# Side-chain swaps in a minibinder against a LysM domain

The target, a LysM peptidoglycan-binding domain-containing protein from Anaerolineae: MTQKDPFREAREKIRRQQEARKNQESTRQHDAAVKAQKELMDRRLAAARAKAAQRAKEEQIAQEKATLPVEYTVQPGDSLSAIALKFYGNAAYWEVIYQANRKRIGNNPSLIQVGQVLTIPKLD

The starting minibinder, 86 residues long: MEETEEERIRRERVQRFFKNLYDNARALVEEMKKKGIDTSEGEDFIKSIETIMKKADKMTVEVLEFNMDDISKIFMKFLEEFRKSQ

The site on the target runs from a helix bearing Ala53, Gln54, Lys57 and Ile61, across Ser79 to Glu95, to a loop at Pro109 and Ser110. The binder's second helix lies along target Lys57 and the Gly89–Ala92 loop, while its third meets target Ser81, Ala82, Trp94, Pro109 and Ser110.

All structures and outcomes here come from computation, and none has been measured. Each trial makes one or two swaps in the incumbent, the best binder so far, and is compared with it.

## Trial 1: Ile71→Asp

Binder Ile71, in the third helix, only grazes target Ala91. The swap is predicted to weaken the interaction greatly, and no reliable complex emerges. A carboxylate beside the alanine's methyl group would probably lose water without gaining a partner.

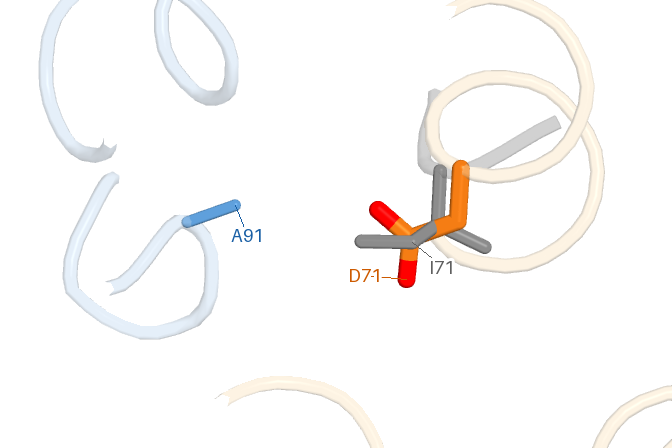
Ile71→Asp near target Ala91, overlaid on the earlier pose, with the old side chain gray, the new one orange and target residues blue. In every panel, a dashed line is a polar contact in that particular model; some don't hold up in repeat predictions, and the text doesn't count them.

## Trial 2: Asp44→Asn + Ser48→Asp

In the binder's second helix, Asp44 rests on target Gly89, while Ser48 hydrogen-bonds to target Asn90 and the backbone of Ala91. In silico, affinity falls far below the incumbent's, and the binding mode becomes uncertain. Aspartate cannot donate a hydrogen bond as serine does, but either swap could be responsible.

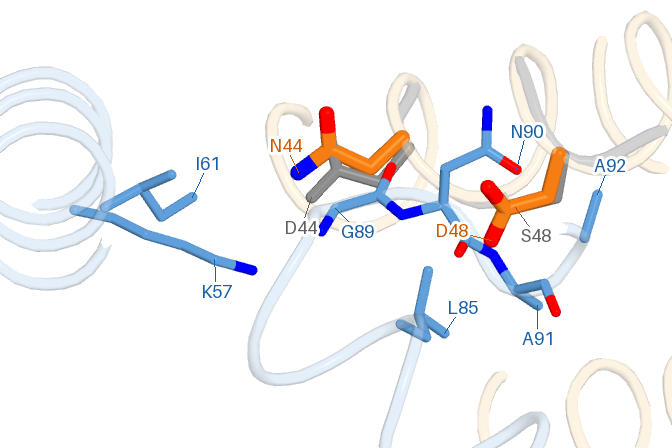
Asp44→Asn + Ser48→Asp overlaid on the earlier pose, near target Gly89, Asn90 and Ala91.

## Trial 3: Asp44→Leu

Binder Asp44 has target Gly89 as its only partner. Leucine yields a binder predicted to grip more firmly, and it becomes the incumbent. Leu44 keeps that contact and reaches target Lys57 and Ile61, and binder Asp70 gains hydrogen bonds to target Ser79 and the Ser81 backbone. Isoleucine and the hydrocarbon stem of lysine offer a nonpolar surface, which likely suits leucine better than a charged group.

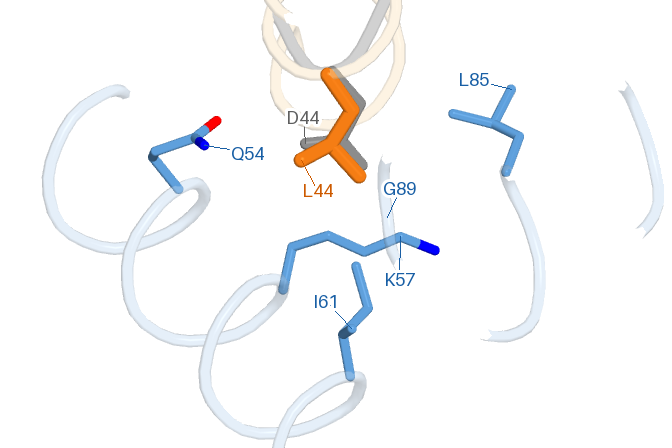
Asp44→Leu among target Lys57, Ile61 and Gly89, with the old binder overlaid on the new pose.

## Trial 4: Glu41→Asp + Phe66→Tyr

Binder Glu41 forms a salt bridge with target Lys57, and binder Phe66 lies against target Trp94, Pro109 and Ser110. Following these swaps, modelled binding is about as strong as before, so the incumbent stays. Asp41 keeps the bridge, Tyr66 loses only Ser110, and binder Lys77 gains a hydrogen bond to the backbone of target Gly77. Preserving the charge and the ring apparently suffices.

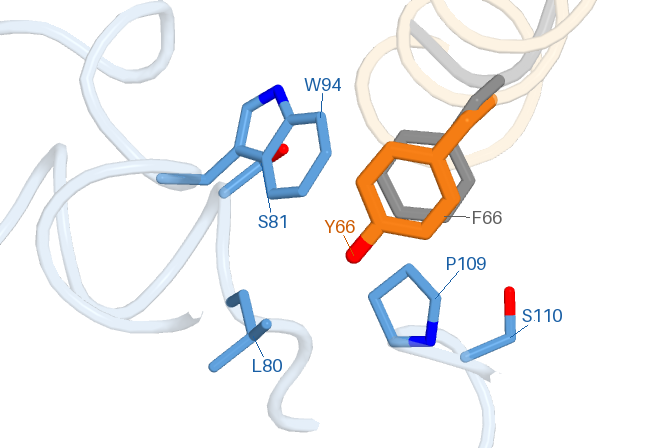
Phe66→Tyr beside target Trp94, Pro109 and Ser110.

## Trial 5: Phe66→Pro

The ring of binder Phe66 spans target Trp94, Pro109 and Ser110. Proline probably leaves the binder holding on far less tightly: the prediction finds no dependable pose. It removes the aromatic surface and a backbone hydrogen-bond donor, so both the packing and the third helix may suffer.

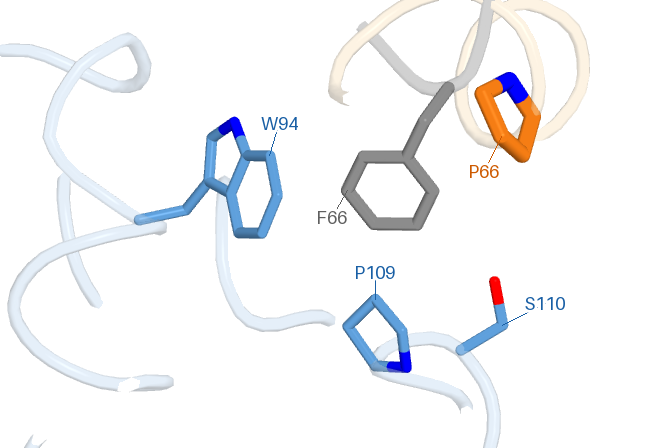
Phe66→Pro overlaid on the earlier pose, beside target Trp94, Pro109 and Ser110.

## Trial 6: Ser48→Tyr + Phe66→Tyr

Binder Ser48 nestles against target Asn90 and Ala91, and binder Phe66 against the Trp94 patch. On the computed evidence, this pair is a large loss for binding, with no settled complex. Since Tyr66 is tolerated in trial 4, suspicion falls on Tyr48, probably too bulky to sit so near the target loop.

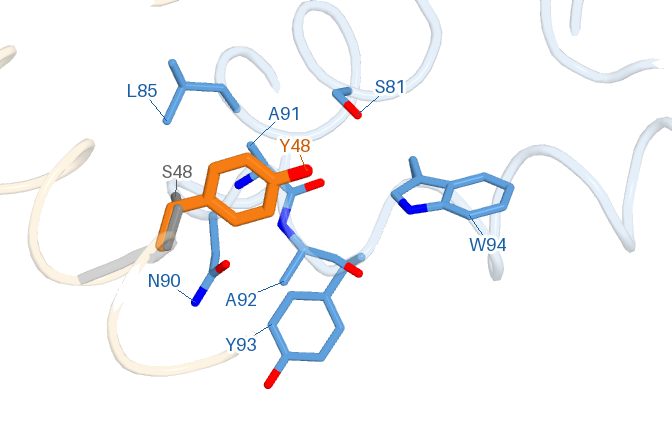
Ser48→Tyr overlaid on the earlier pose, near target Asn90, Ala91 and Ala92.

## Trial 7: Leu44→Asn

Binder Leu44 touches target Lys57, Ile61 and Gly89. The swap is expected to weaken the interaction sharply. Asn44 reaches only Gly89, and binder Asp70 loses its bond to the backbone of target Ser81. Asparagine is uncharged, which suggests that leucine's advantage comes from nonpolar packing and not just from removing the original charge.

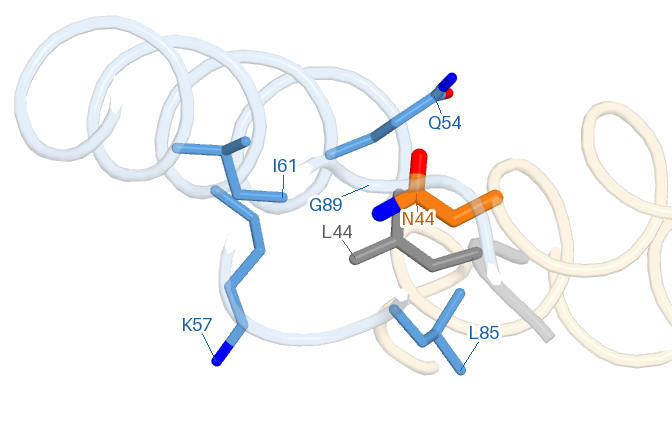
Leu44→Asn near target Lys57, Ile61 and Gly89.

## Trial 8: Leu44→Glu + Phe66→Met

Binder Leu44 covers the patch at target Ile61, and binder Phe66 the one at target Trp94. Computed affinity declines steeply, and the binder cannot be placed with confidence. One patch receives a charge and the other loses a flat ring; the two effects cannot be separated.

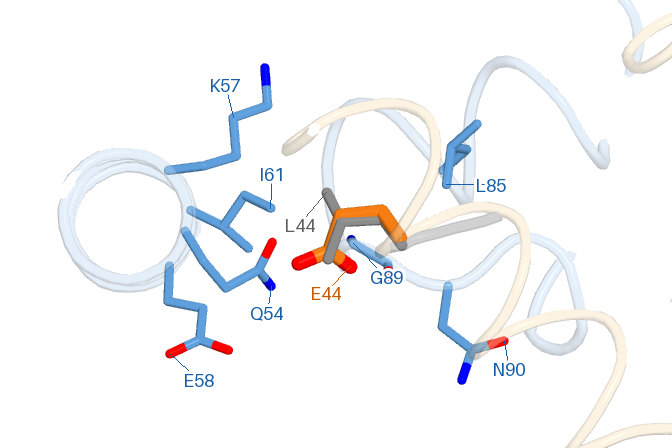
Leu44→Glu overlaid on the earlier pose, near target Lys57, Glu58, Ile61 and Gly89.

## Trial 9: Glu43→Arg + Leu44→Phe

Binder Glu43 leans on target Gln54, next to Leu44 on its Lys57, Ile61 and Gly89 patch. These swaps give a binder with a much looser predicted grip. Arg43 hydrogen-bonds to Gln54, Phe44 trades Lys57 for target Glu58, and binder Asp38 meets target Ala53. Farther off, binder Phe66 loses target Ser110, and Asp70 loses its bonds to target Ser79 and the Ser81 backbone. The larger side chains may tilt the binder.

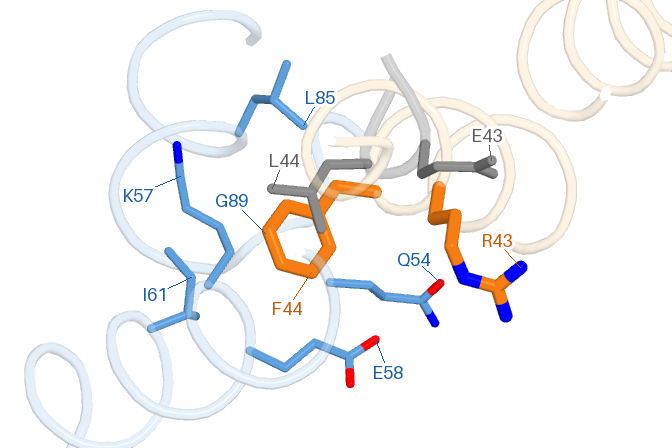
Glu43→Arg + Leu44→Phe near target Gln54, Lys57, Glu58 and Ile61.

## Trial 10: Lys47→Gln + Asp70→Leu

Binder Lys47 brushes target Asn90, while binder Asp70 hydrogen-bonds to target Ser79 and Ser81. After these swaps, binding is predicted to be far weaker, with no trustworthy pose. Leucine may crowd the serines without satisfying their hydroxyls, though Gln47 could contribute.

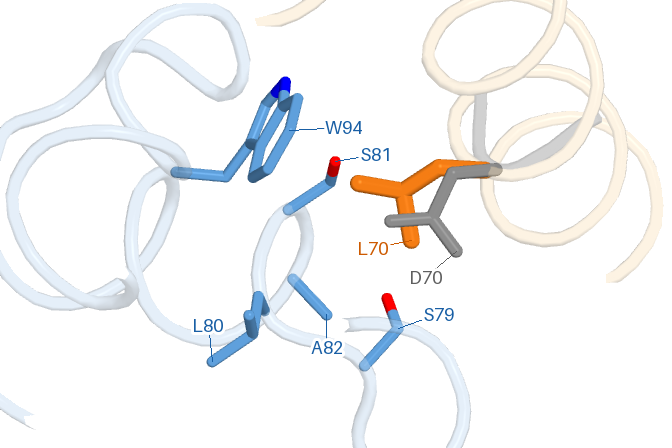
Asp70→Leu overlaid on the earlier pose, beside target Ser79 and Ser81.

## Trial 11: Glu43→Pro + Leu44→Arg

Binder Glu43 contacts target Gln54, and Leu44 contacts target Lys57, Ile61 and Gly89. By prediction, the pair leaves the binder much less tightly bound. Pro43 has no lasting partner, and Arg44 keeps only Ile61 and Gly89. Proline may disturb the second helix, and arginine may be repelled by Lys57.

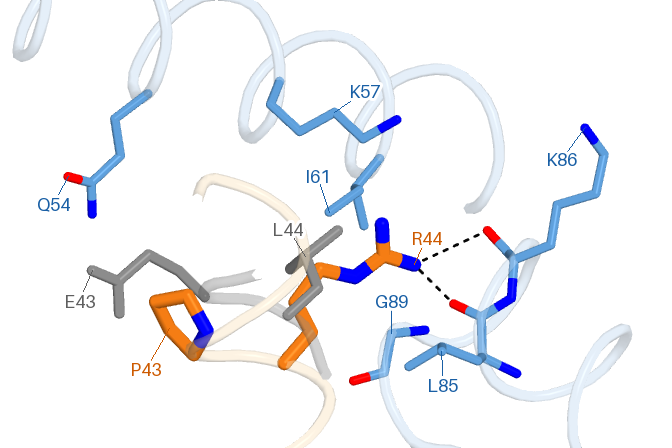
Glu43→Pro + Leu44→Arg near target Gln54, Lys57, Ile61 and Gly89.

## Trial 12: Ile52→Trp + Ile74→Met

Binder Ile52 sits on target Ala92, and binder Ile74 on target Ser81 and Ala82. In the model, this is a loss for binding. Trp52 still meets only Ala92, while Met74 shifts to target Leu85 and Ala91. Binder Glu41 loses its salt bridge, and Asp70 loosens its hold on Ser81. The longer side chains seem to disturb the fit.

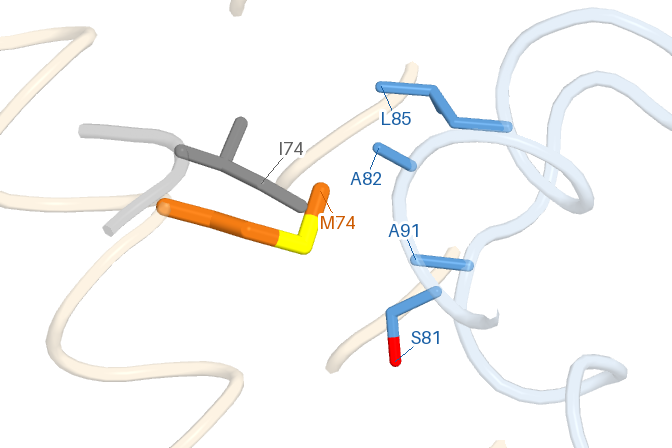
Ile74→Met among target Ser81, Ala82, Leu85 and Ala91.

## Trial 13: Asn67→Arg + Ile71→Leu

Binder Asn67 hydrogen-bonds to target Trp94, and binder Ile71 skims target Ala91. The pair is predicted to weaken the interaction severely, leaving the complex ill defined. Arginine is long and a poor acceptor for the indole NH, which makes it the likelier cause, although Leu71 is not tested alone.

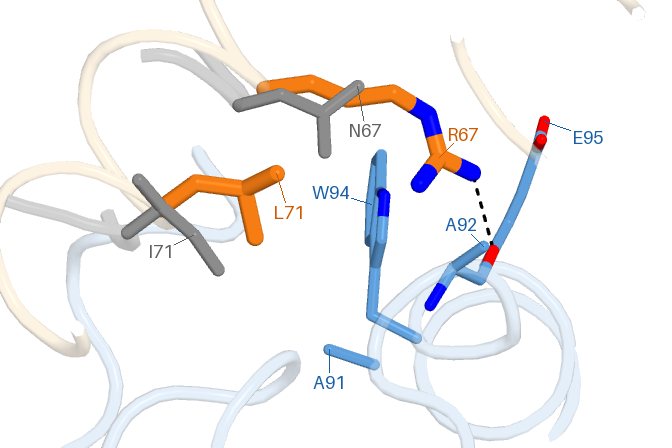
Asn67→Arg + Ile71→Leu near target Ala91, Ala92, Trp94 and Glu95.

## Trial 14: Leu44→Val + Asp70→Ala

Binder Leu44 lies on target Lys57, Ile61 and Gly89, and Asp70 bonds to target Ser79 and Ser81. In silico, affinity is roughly on par with the incumbent, which is retained. Val44 keeps all three contacts, Ala70 hardly reaches Ser81, and binder Ser48 loses its bond to target Asn90. The Asp70 hydrogen bonds thus look dispensable, at least alongside valine, perhaps because they barely repay the cost of shedding water.

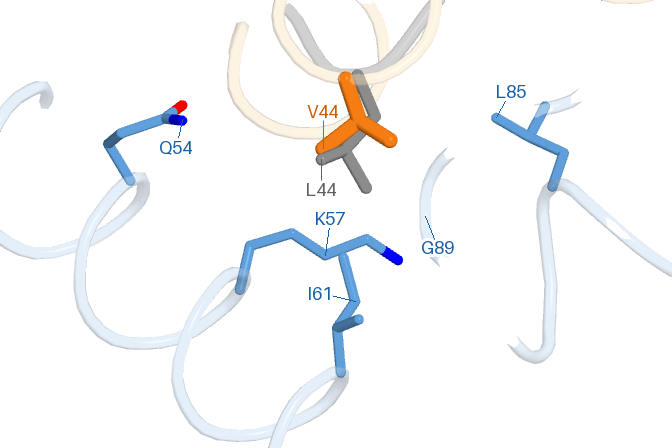
Leu44→Val among target Lys57, Ile61 and Gly89.

## Trial 15: Lys55→Arg + Asp69→Asn

Binder Lys55 makes glancing contact with target Tyr93, and binder Asp69 has no consistent target partner. The swaps yield a firmer predicted grip, and both pass into the new incumbent. Arg55 still only grazes Tyr93 and Asn69 remains unpartnered, so the contacts do not explain the gain.

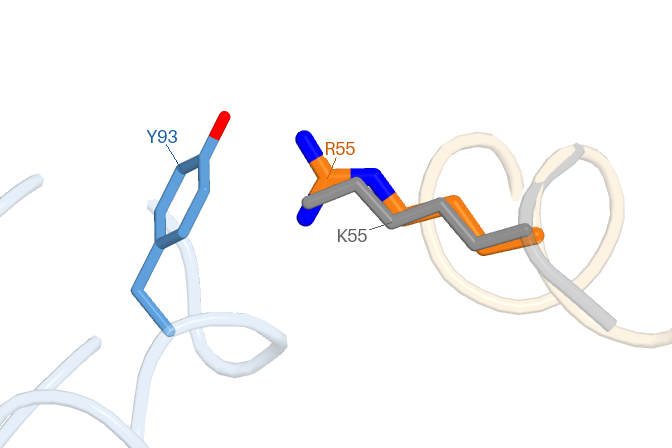
Lys55→Arg beside target Tyr93.

## Trial 16: Glu43→Arg + Leu44→Ile

Binder Glu43 rests on target Gln54, and Leu44 now touches target Lys57 and Gly89. With these swaps, the binder is expected to bind more weakly. Arg43 largely lets go of Gln54, yet Ile44 adds target Ile61, and binder Arg55 packs against and hydrogen-bonds to target Tyr93. The contacts scarcely account for the decline; Arg43, shared with trial 9, may be unwelcome near Lys57.

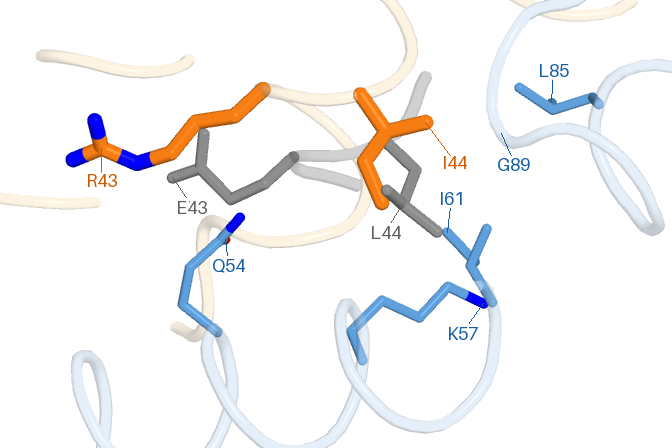
Glu43→Arg + Leu44→Ile near target Gln54, Lys57, Ile61 and Gly89.

## Trial 17: Glu43→Gln + Ser48→Thr

Binder Glu43 meets target Gln54, and Ser48 bonds to target Asn90 and the Ala91 backbone. The pair probably leaves binding far less tight, according to the model. Gln43 keeps its contact and Thr48 both bonds, though its packing moves from Asn90 to target Ala92. Elsewhere, the Glu41 salt bridge goes, as do the contacts of binder Phe66 with target Ser110 and binder Asp70 with target Ser79. Threonine's extra methyl may displace the helix, or the lost charge may matter.

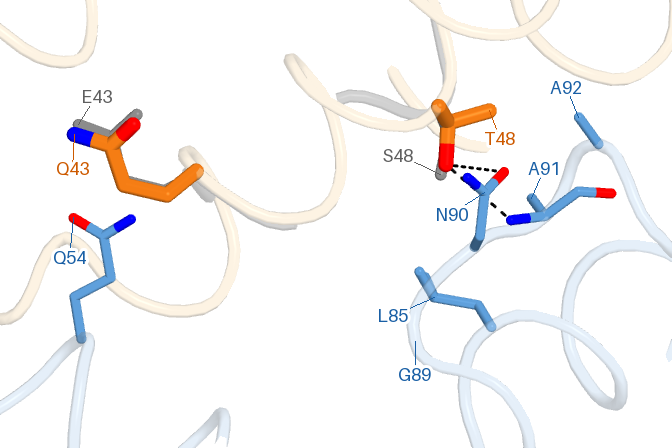
Glu43→Gln + Ser48→Thr near target Gln54, Asn90, Ala91 and Ala92.

## Trial 18: Asp38→Met + Ile71→Glu

Binder Asp38, in a loop, just brushes target Ala53, as Ile71 does target Ala91. The pair is a heavy predicted loss for binding, and no convincing pose appears. As in trial 1, an acid at 71 is the likely liability, though Met38 cannot be cleared.

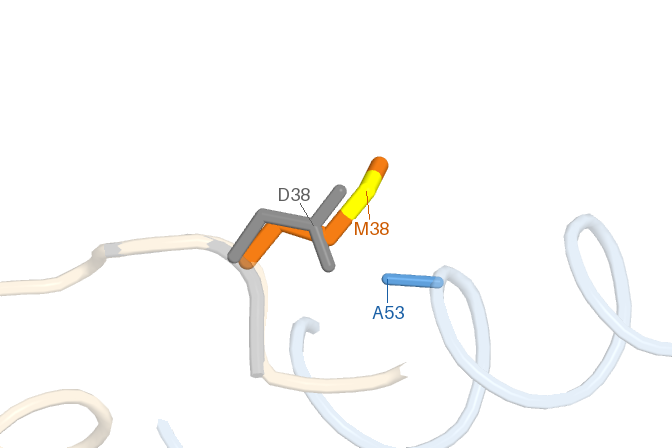
Asp38→Met overlaid on the earlier pose, beside target Ala53.

## Trial 19: Asn67→Ser + Ile71→Phe

Binder Asn67 bonds to target Trp94, while Ile71 scarcely reaches target Ala91. The pair is predicted to strengthen the interaction and is carried forward. Ser67 keeps the hydrogen bond, Phe71 spreads over target Ser81, Ala91 and Ala92, and binder Val63 now meets Trp94. The ring plausibly fills spare space while serine allows a closer approach, but neither swap can take sole credit.

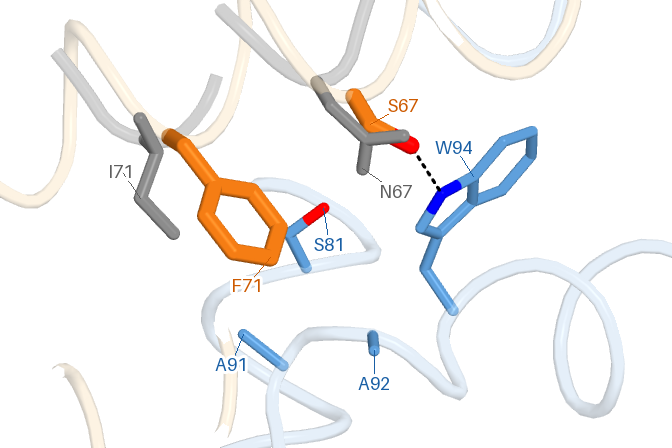
Asn67→Ser + Ile71→Phe among target Ser81, Ala91, Ala92 and Trp94.

## The resulting design

The best design overall carries Asp44→Leu + Lys55→Arg + Asn67→Ser + Asp69→Asn + Ile71→Phe. Its interface is modelled with confidence, and its predicted binding is far better than the starting binder's.

Its sequence: MEETEEERIRRERVQRFFKNLYDNARALVEEMKKKGIDTSEGELFIKSIETIMKRADKMTVEVLEFSMNDFSKIFMKFLEEFRKSQ

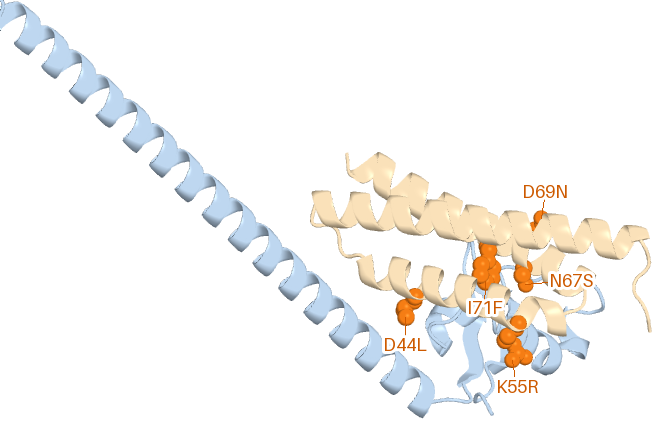
The whole final complex, with the target pale blue, the binder pale orange and the side chains that differ from the start as orange spheres.

## What this target wants

Along the binder's second helix, the predictions favor an acid at 41 for target Lys57 and a modest aliphatic side chain, such as leucine, at 44 over Lys57 and Gly89. They favor serine at 48 and threonine at 51 for hydrogen bonds to the target's Asn90 loop, with Ile52 against Ala92.

Along the third helix, they favor an aromatic ring at 66 against target Trp94 and Pro109, a small hydrogen-bonding residue at 67 for Trp94, and phenylalanine at 71 over Ser81, Ala91 and Ala92. Val63 and Ile74 complete the packing. Asp70 pairs with target Ser79 and Ser81, though alanine is tolerated there alongside Val44. Arg55 and Asn69 are favored together, for no evident reason.

The predictions disfavor acids at 71, asparagine at 44 and proline at 66. With less certainty, because the evidence comes from paired swaps, they also argue against charged or aromatic residues at 44, anything larger than serine at 48, arginine at 67, leucine at 70, longer side chains at 52 and 74, and replacing Glu43.